The target is a DUF6074 family protein from an unclassified Bradyrhizobium, or possibly one domain of it: MADIIAFPIVRRRAFIRRQATRVAELNTVAGERYIRQQVSCQAESMRRKGIAERQIAFETIAMEAAIRAALWVTKQDLPGGCT

The starting binder is an antibody Fv: VH: QVQLPESGPRLVKPSETLSLTCSVSGEPISNDDYIWTWIRQHPGKGLEWIGNIDYDGNTAYSPSLKTRLTISIDTSKNQFYLRLNSATAADTAVYYCARNLFGVPNLPLILPFMDVWGQGTTVTVSS VL: DIVMTQSPLSLPVTPGEPASISCRSSQSLESSGGTSFLDWYLQKPGQSPQLLIYLMSNRASGVPDRFSGSGSGTYFTLKISRVEAEDVGVYYCMQLLYPPLTFGQGTKVEIK

Co-folded model of the target and the binder:
């Protein structure tokens, strides 16, 4: 089977920034669950397209790293607002 | 060759504002592949993260400093800045600016690390 | 805040011998994909810090293969298989999982 080259998830910068913003709005437990879910969804999408498992693993690590790096420039507010 | 020289006053009086400039050379500071970072190193101690800024001006600050801290960016001058109000002796440190890689051109990998550091500038807070 | 604790804080070495530095985090740094958001930096005498290892086990460009990183969850190790005189300096681990970004206290490696 010919290798299929995936479009790098990390080049979807608006998408990555939206994920980081969403994580920053959640508490730690919910934020971690959200990241895991989003990474899993992308891995399943790539698998359906026939992308090799080795490249899927690479892309999912890169995606999570990008989301976390974007948190480094995302204001950390308390979820649900402080009263 | 990317370089990040830090500049500013080396001596600051207590209660005054500590102000530093990081001048980015060798590339545009507006490159959205990078996050720009301030780090400091206290005498006889380790490294402490101060805060980050991106080219759009989004910031995240160390909770211990955030009430006194402003980080800003001027893309037209290719510089980013540190302002720390109400300086005390505890703010005496070597201050570094650094570049965090957000994306790697030609590679599908984000490398979450500080790949370029300035040479550091010593700031002393004393009367 | 995630607390990073290094051991030992001082490590005298003889050139040619192995060295090992540990780093412990107050919570798991493990990603959903199994890697860990942990870097190692070396600050040589009179120099700025430089990256050695990223994402727990990946060597930065130009770093010799005598350096290796490993670990899982909350416990991480940097190993130098055969220390050279140029390896002296202060080694720092840093977590990149969640802000505030935090460093270990540093481990000073010096020739005894």

The site is largely helical and combines charged residues (Arg13, Glu32, Glu64, Arg68) with hydrophobic ones (Phe58, Ile61, Leu71, Trp72, Val73), followed by a loop from Thr74 to Asp77. Binder residues are marked HC (heavy chain) or LC (light chain), and unmarked residues belong to the target. Numbering is sequential along each chain. All structures and outcomes here are computed, and none has been measured. Each candidate is built on the baseline, the best design so far.

## Candidate 1

HC N106F and LC P99L alter the third binding loop of each chain in the starting design, which has no reliable pose. The candidate ranks lower. It also lacks a pose, so no contacts explain the difference.

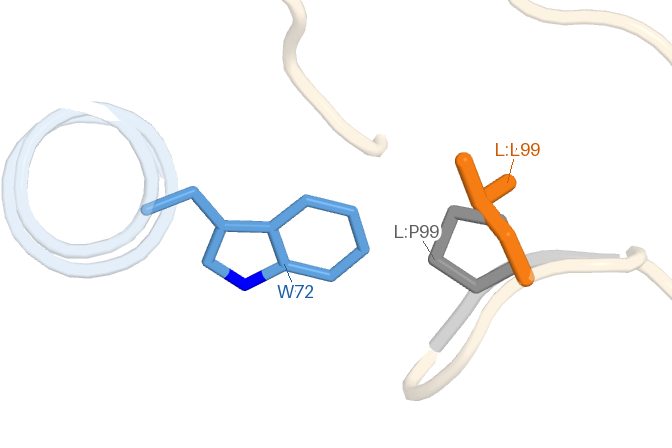
LC P99L is shown near Trp72, with the old side chain gray, the new one orange and the target blue. Each close-up shows one of several predicted models, with close polar atoms joined by dashes; the text goes by what most predictions agree on, which may be fewer bonds.

## Candidate 2

HC T59S/P108L/P112V and LC F37Y also modify the starting design, whose contacts are undefined. This candidate ranks far higher and becomes the baseline. A pose emerges in which HC Leu108 lies against Phe58, LC Tyr37 meets Arg68, and HC Ser59 grazes Val73 through Lys75. HC Val112 makes no stable contact. Removing two prolines may let CDR-H3 adopt a better-fitting shape, but the four contributions cannot be separated.

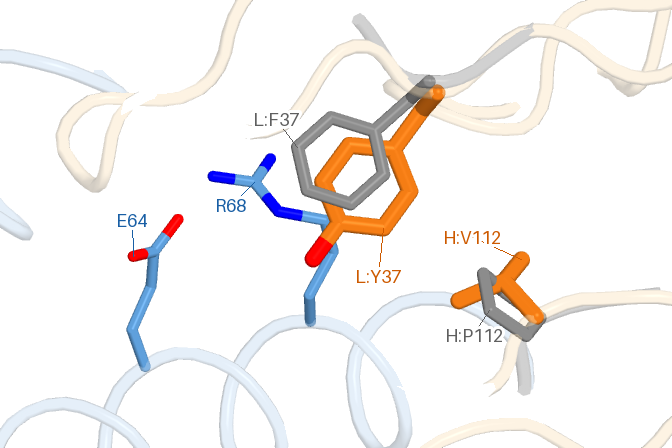
LC F37Y and HC P112V are shown with Glu64 and Arg68.

## Candidate 3

HC N58L/L107F and LC L101V replace residues touching Val73, Phe58 and Trp72, respectively. Binding is predicted to be weaker. HC Leu58 adds Arg17 and LC Val101 retains Trp72, but HC Phe107 leaves Phe58, and the LC Ser32 backbone loses its hydrogen bond to Glu32. These losses probably outweigh the gain.

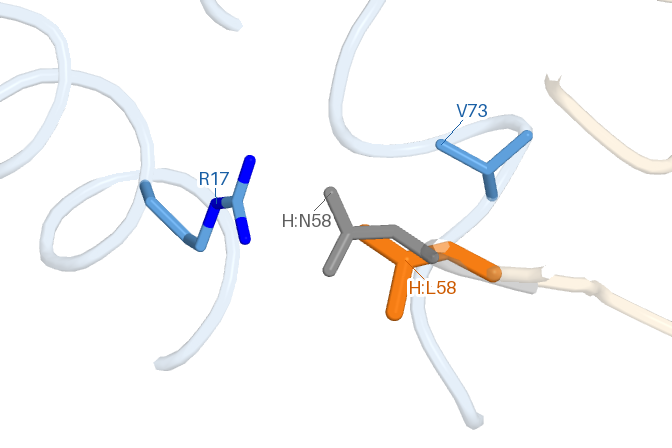
HC N58L is shown with Arg17 and Val73.

## Candidate 4

HC D56L/S59E changes residues that skim Arg13 and Val73 through Lys75, while LC L101F enlarges one resting on Trp72. The result scores far below the baseline and has no dependable pose. Relocated charge or crowding at Trp72 could be responsible.

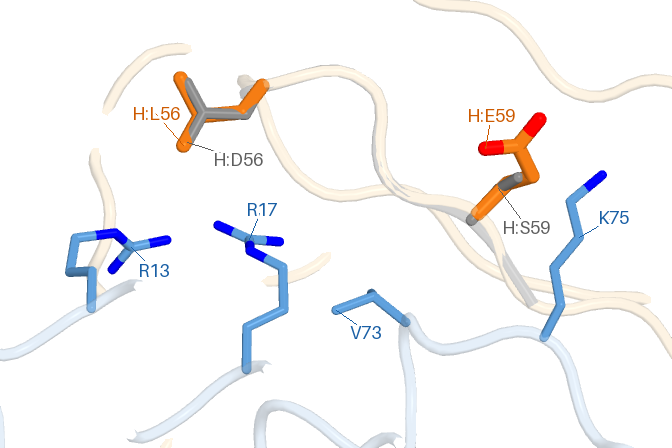
HC D56L/S59E is overlaid on the baseline pose with Arg13, Arg17, Val73 and Lys75.

## Candidate 5

HC A60L/L109T replaces an alanine touching Val73 and a leucine with no persistent contact. The ranking is essentially unchanged, and the baseline stays. HC Leu60 reaches both Trp72 and Val73, and HC Thr109 brushes Phe58. Lost CDR-L1 contacts with Thr28, Glu32 and Glu64 may cancel these gains.

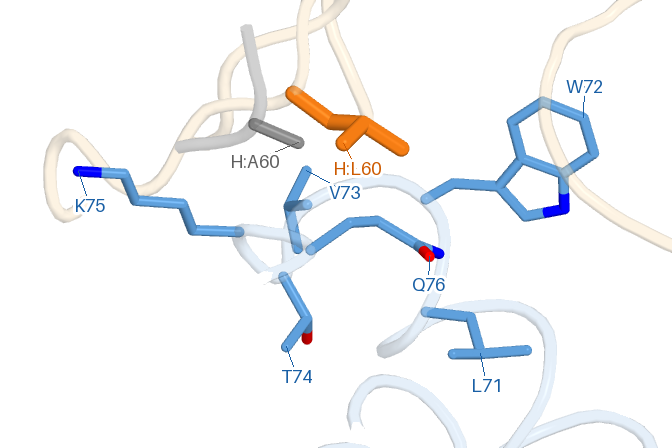
HC A60L is shown with Leu71 through Gln76.

## Candidate 6

HC P105N and LC S36N/Y98H change two residues without stable contacts, along with LC Tyr98, which touches Val23, Thr28, Glu32 and Leu71 and hydrogen bonds to the target backbone. The candidate is expected to be a stronger binder, and all three substitutions are carried forward. LC His98 touches only Thr28, while LC Tyr37 gains a hydrogen bond to Arg68. The benefit may therefore be indirect, arising from loop positioning.

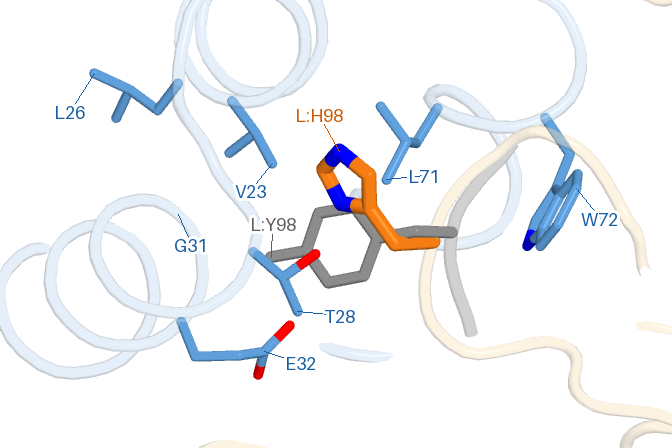
LC Y98H is shown with nearby residues including Val23, Thr28, Glu32 and Leu71.

## Candidate 7

HC A60L and LC G33T replace the alanine on Val73 and a glycine whose backbone bonds to Glu64. The pair ranks far lower, with no reliable placement. Since HC A60L was tolerated in candidate 5, suspicion falls on LC Thr33, which may disfavor a backbone conformation open to glycine.

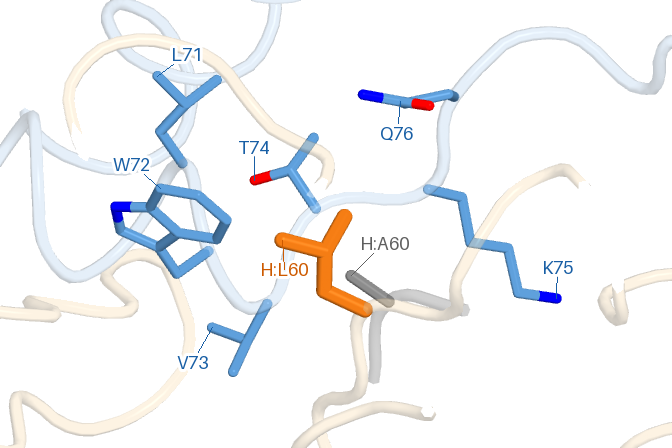
HC A60L is overlaid on the baseline pose beside Leu71 through Gln76.

## Candidate 8

HC A60L, at the Val73 contact, now accompanies LC L96S, which replaces a leucine that holds Trp72 through packing and a backbone hydrogen bond. Predicted binding is much weaker. LC Ser96 only grazes Trp72, the pose shifts, and HC Leu60 moves to Trp72 and Gln76. The salt bridge from HC Asp32 to Arg13 and the backbone bond from HC Ser59 to Val73 disappear. Serine is probably too small and polar to support the indole ring.

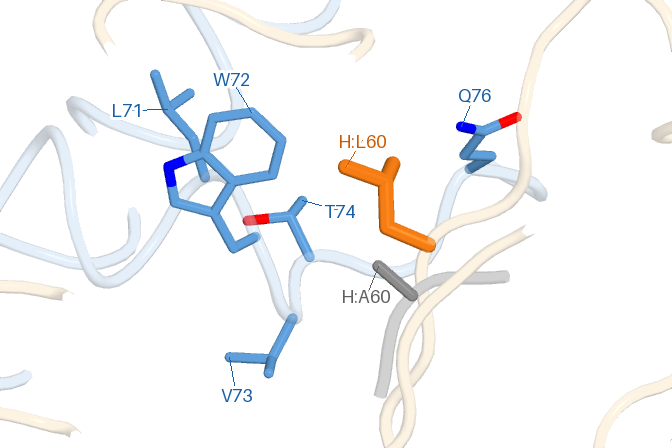
HC A60L is shown with Leu71 through Thr74 and Gln76.

## Candidate 9

LC L96M/P99G changes the same leucine on Trp72 and a proline lying against Leu71 and Trp72. The candidate scores far below the baseline and cannot be placed with confidence. Both replacements are more flexible, which may loosen the surface CDR-L3 offers the tryptophan.

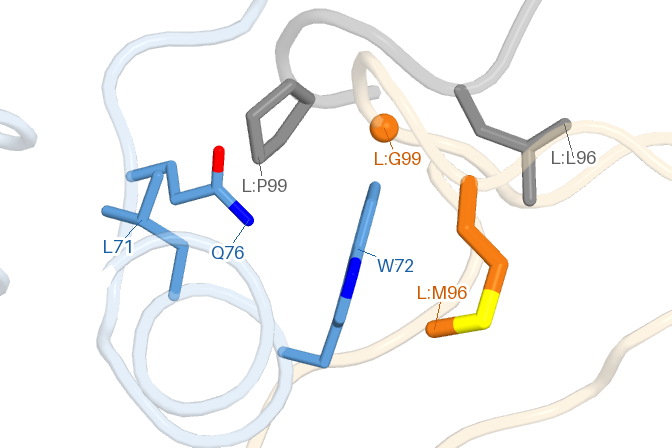
LC L96M/P99G is shown with Leu71, Trp72 and Gln76.

## Candidate 10

HC I53P alters a marginal Val73 contact, and LC L96Y/L97D replaces the leucine on Trp72 and its neighbor, which touches Thr28 and bonds to Arg68 through its backbone. This combination ranks far lower and yields no trustworthy pose. Added bulk, added charge or proline's backbone constraint could each be the cause.

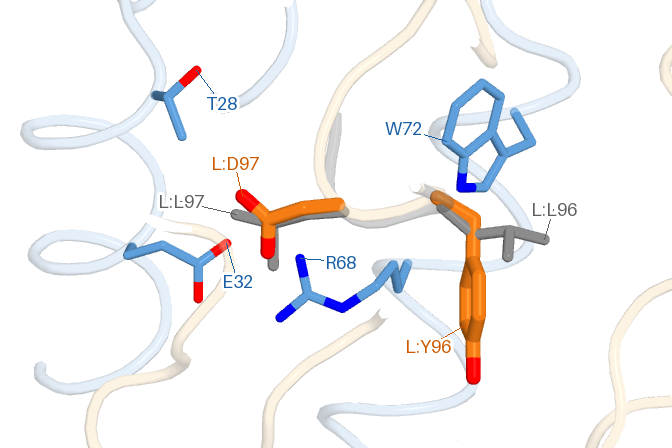
LC L96Y/L97D is overlaid on the baseline pose with Thr28, Glu32, Arg68 and Trp72.

## Candidate 11

HC F102V joins LC S32I/Q95V/H98S. In the baseline, HC Phe102 covers Ala69 and Trp72, LC Ser32 engages Glu32 and Arg36, LC Gln95 skims Trp72, and LC His98 touches Thr28. A much weaker binder is expected. In a shifted pose, LC Ile32 contacts Arg36, Val39 and Glu64, but the other new residues make faint contact at most. Loss of the HC links to Arg13, Phe58 and the Val73 backbone probably contributes.

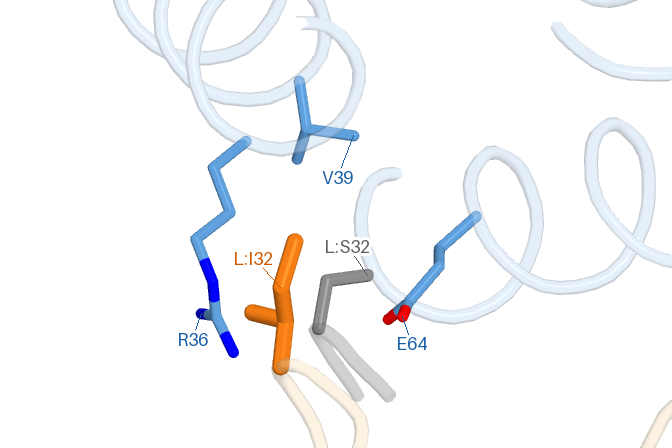
LC S32I is shown with Arg36, Val39 and Glu64.

## Candidate 12

HC F102I and LC S31N/S32Y/H98Y revisit three of those positions and replace a serine hydrogen bonded to Glu64. The candidate ranks far below the baseline. Both tyrosines pack broadly, yet HC Ile102 disengages, LC Asn31 and LC Gly33 lack the Glu64 bonds, and the Arg13 salt bridge and Val73 backbone bond are lost. Extra packing apparently cannot replace these polar interactions.

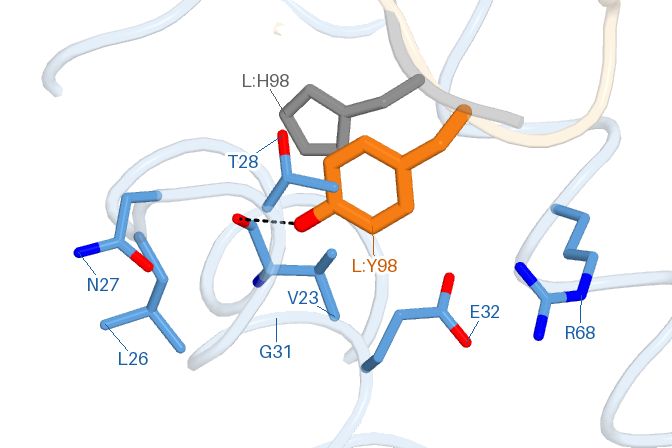
LC H98Y is shown with surrounding residues including Val23, Thr28, Gly31 and Glu32.

## Candidate 13

HC A60Y and LC L96V/H98W change residues on Val73, Trp72 and Thr28, respectively. The design is predicted to bind far more weakly. LC Trp98 packs widely and bonds to Glu32, but LC Val96 loses the backbone bond to Trp72, and HC Tyr60 sits on Gln76 instead of Val73. The large rings may drive the accompanying pose shift, in which CDR-H3 loses contacts with Ile61 and Trp72.

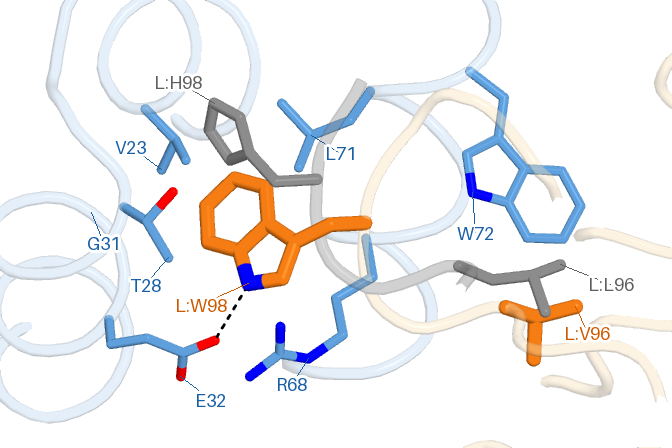
LC L96V/H98W is shown with residues including Thr28, Glu32, Leu71 and Trp72.

## Candidate 14

HC V104Q and LC Y37A replace a valine grazing Ile61 and Ala65 and the tyrosine that packs and bonds with Arg68. The candidate scores far lower. It adopts a different pose, with LC Ala37 on Ile61 and HC Gln104 making no lasting contact. The aromatic ring may have helped set the binder's orientation.

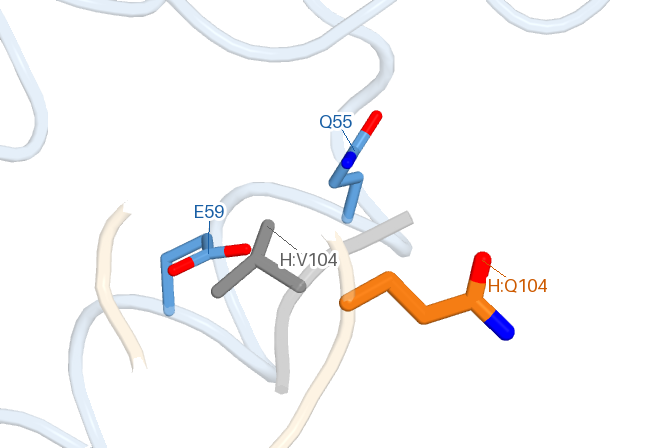
HC V104Q is shown in the candidate's pose with Gln55 and Glu59.

## Candidate 15

HC N100L/F102T replaces an asparagine without stable contacts and the phenylalanine on Ala69 and Trp72. It is predicted to bind more tightly and becomes the baseline. HC Thr102 keeps both contacts, while HC Leu100, HC Ile35, HC Val112 and LC Tyr37 now meet Trp72. LC Leu101 leaves that ring, and LC Tyr37 loses its hydrogen bond to Arg68. Redistributing bulk probably encloses the tryptophan better, although neither substitution is tested alone.

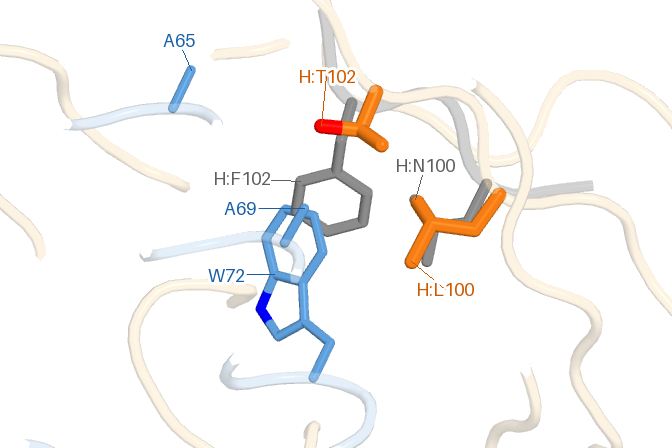
HC N100L/F102T is shown with Ala65, Ala69 and Trp72.

## Candidate 16

HC I53G/S59D alters a faint contact and a backbone bond with Val73, while LC S32A/P99R replaces the serine at Glu32 and Arg36 and the proline on Leu71 and Trp72. The candidate ranks far lower, without a credible pose. Placing arginine against hydrophobic residues is one plausible cause among several.

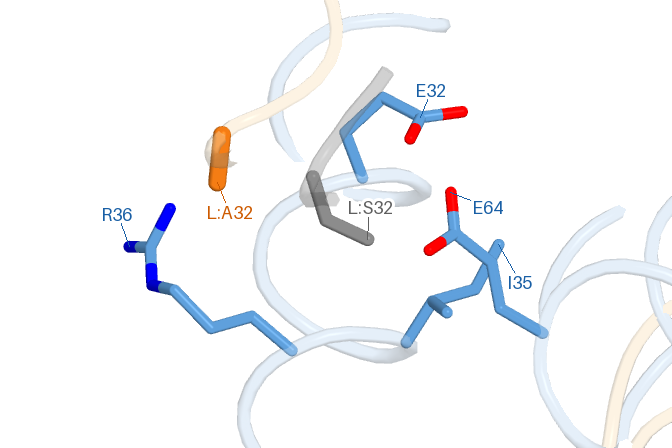
LC S32A is overlaid on the baseline pose with Glu32, Ile35, Arg36 and Glu64.

## The resulting interface

Candidate 15 is the best design overall, ranking far above the start with a confidently predicted interface. It carries HC T59S/N100L/F102T/P105N/P108L/P112V and LC S36N/F37Y/Y98H.

Its sequence is: VH: QVQLPESGPRLVKPSETLSLTCSVSGEPISNDDYIWTWIRQHPGKGLEWIGNIDYDGNSAYSPSLKTRLTISIDTSKNQFYLRLNSATAADTAVYYCARLLTGVNNLLLILVFMDVWGQGTTVTVSS VL: DIVMTQSPLSLPVTPGEPASISCRSSQSLESSGGTNYLDWYLQKPGQSPQLLIYLMSNRASGVPDRFSGSGSGTYFTLKISRVEAEDVGVYYCMQLLHPPLTFGQGTKVEIK

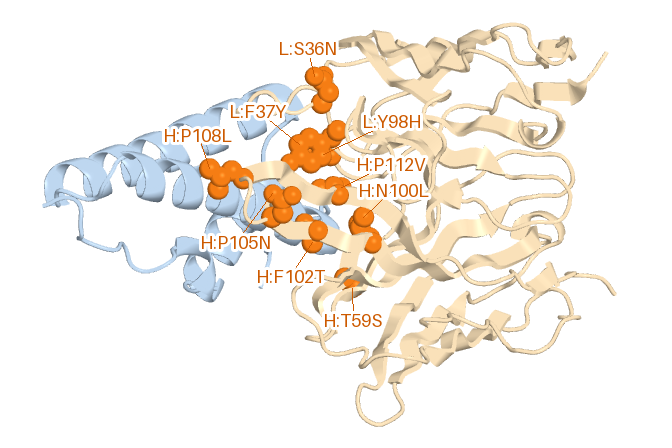
The whole complex is shown with the target pale blue, the binder pale orange and side chains differing from the start as orange spheres.

The predictions favor a largely hydrophobic enclosure for Trp72, built from HC Ile35, HC Leu100, HC Thr102 and HC Val112 together with LC Tyr37, LC Leu96 and LC Pro99. HC Asn52 and LC Leu96 add hydrogen bonds to the same residue. Aliphatic side chains at HC 104, 108 and 110 cover a second patch, formed by Phe58 and Ile61.

Around this core, the favored designs preserve polar contacts. Small residues at LC 31 to 33 bond to Glu32 and Glu64, LC Gln27 bonds to Thr28, and the backbones of LC Leu97 and HC Ser59 engage Arg68 and Val73. In the best design, HC Asp32 and HC Lys66 form salt bridges with Arg13 and Asp77.

Because substitutions always come in groups, the cautions are inferences. The predictions argue against replacing LC Leu96, LC Pro99, LC Ser32 or LC Gly33, removing the ring at LC 37, or placing an acid at HC 59. They also disfavor adding bulk at LC 32 or LC 98 when the extra contact comes at the expense of the backbone hydrogen bonds and the fit around Trp72.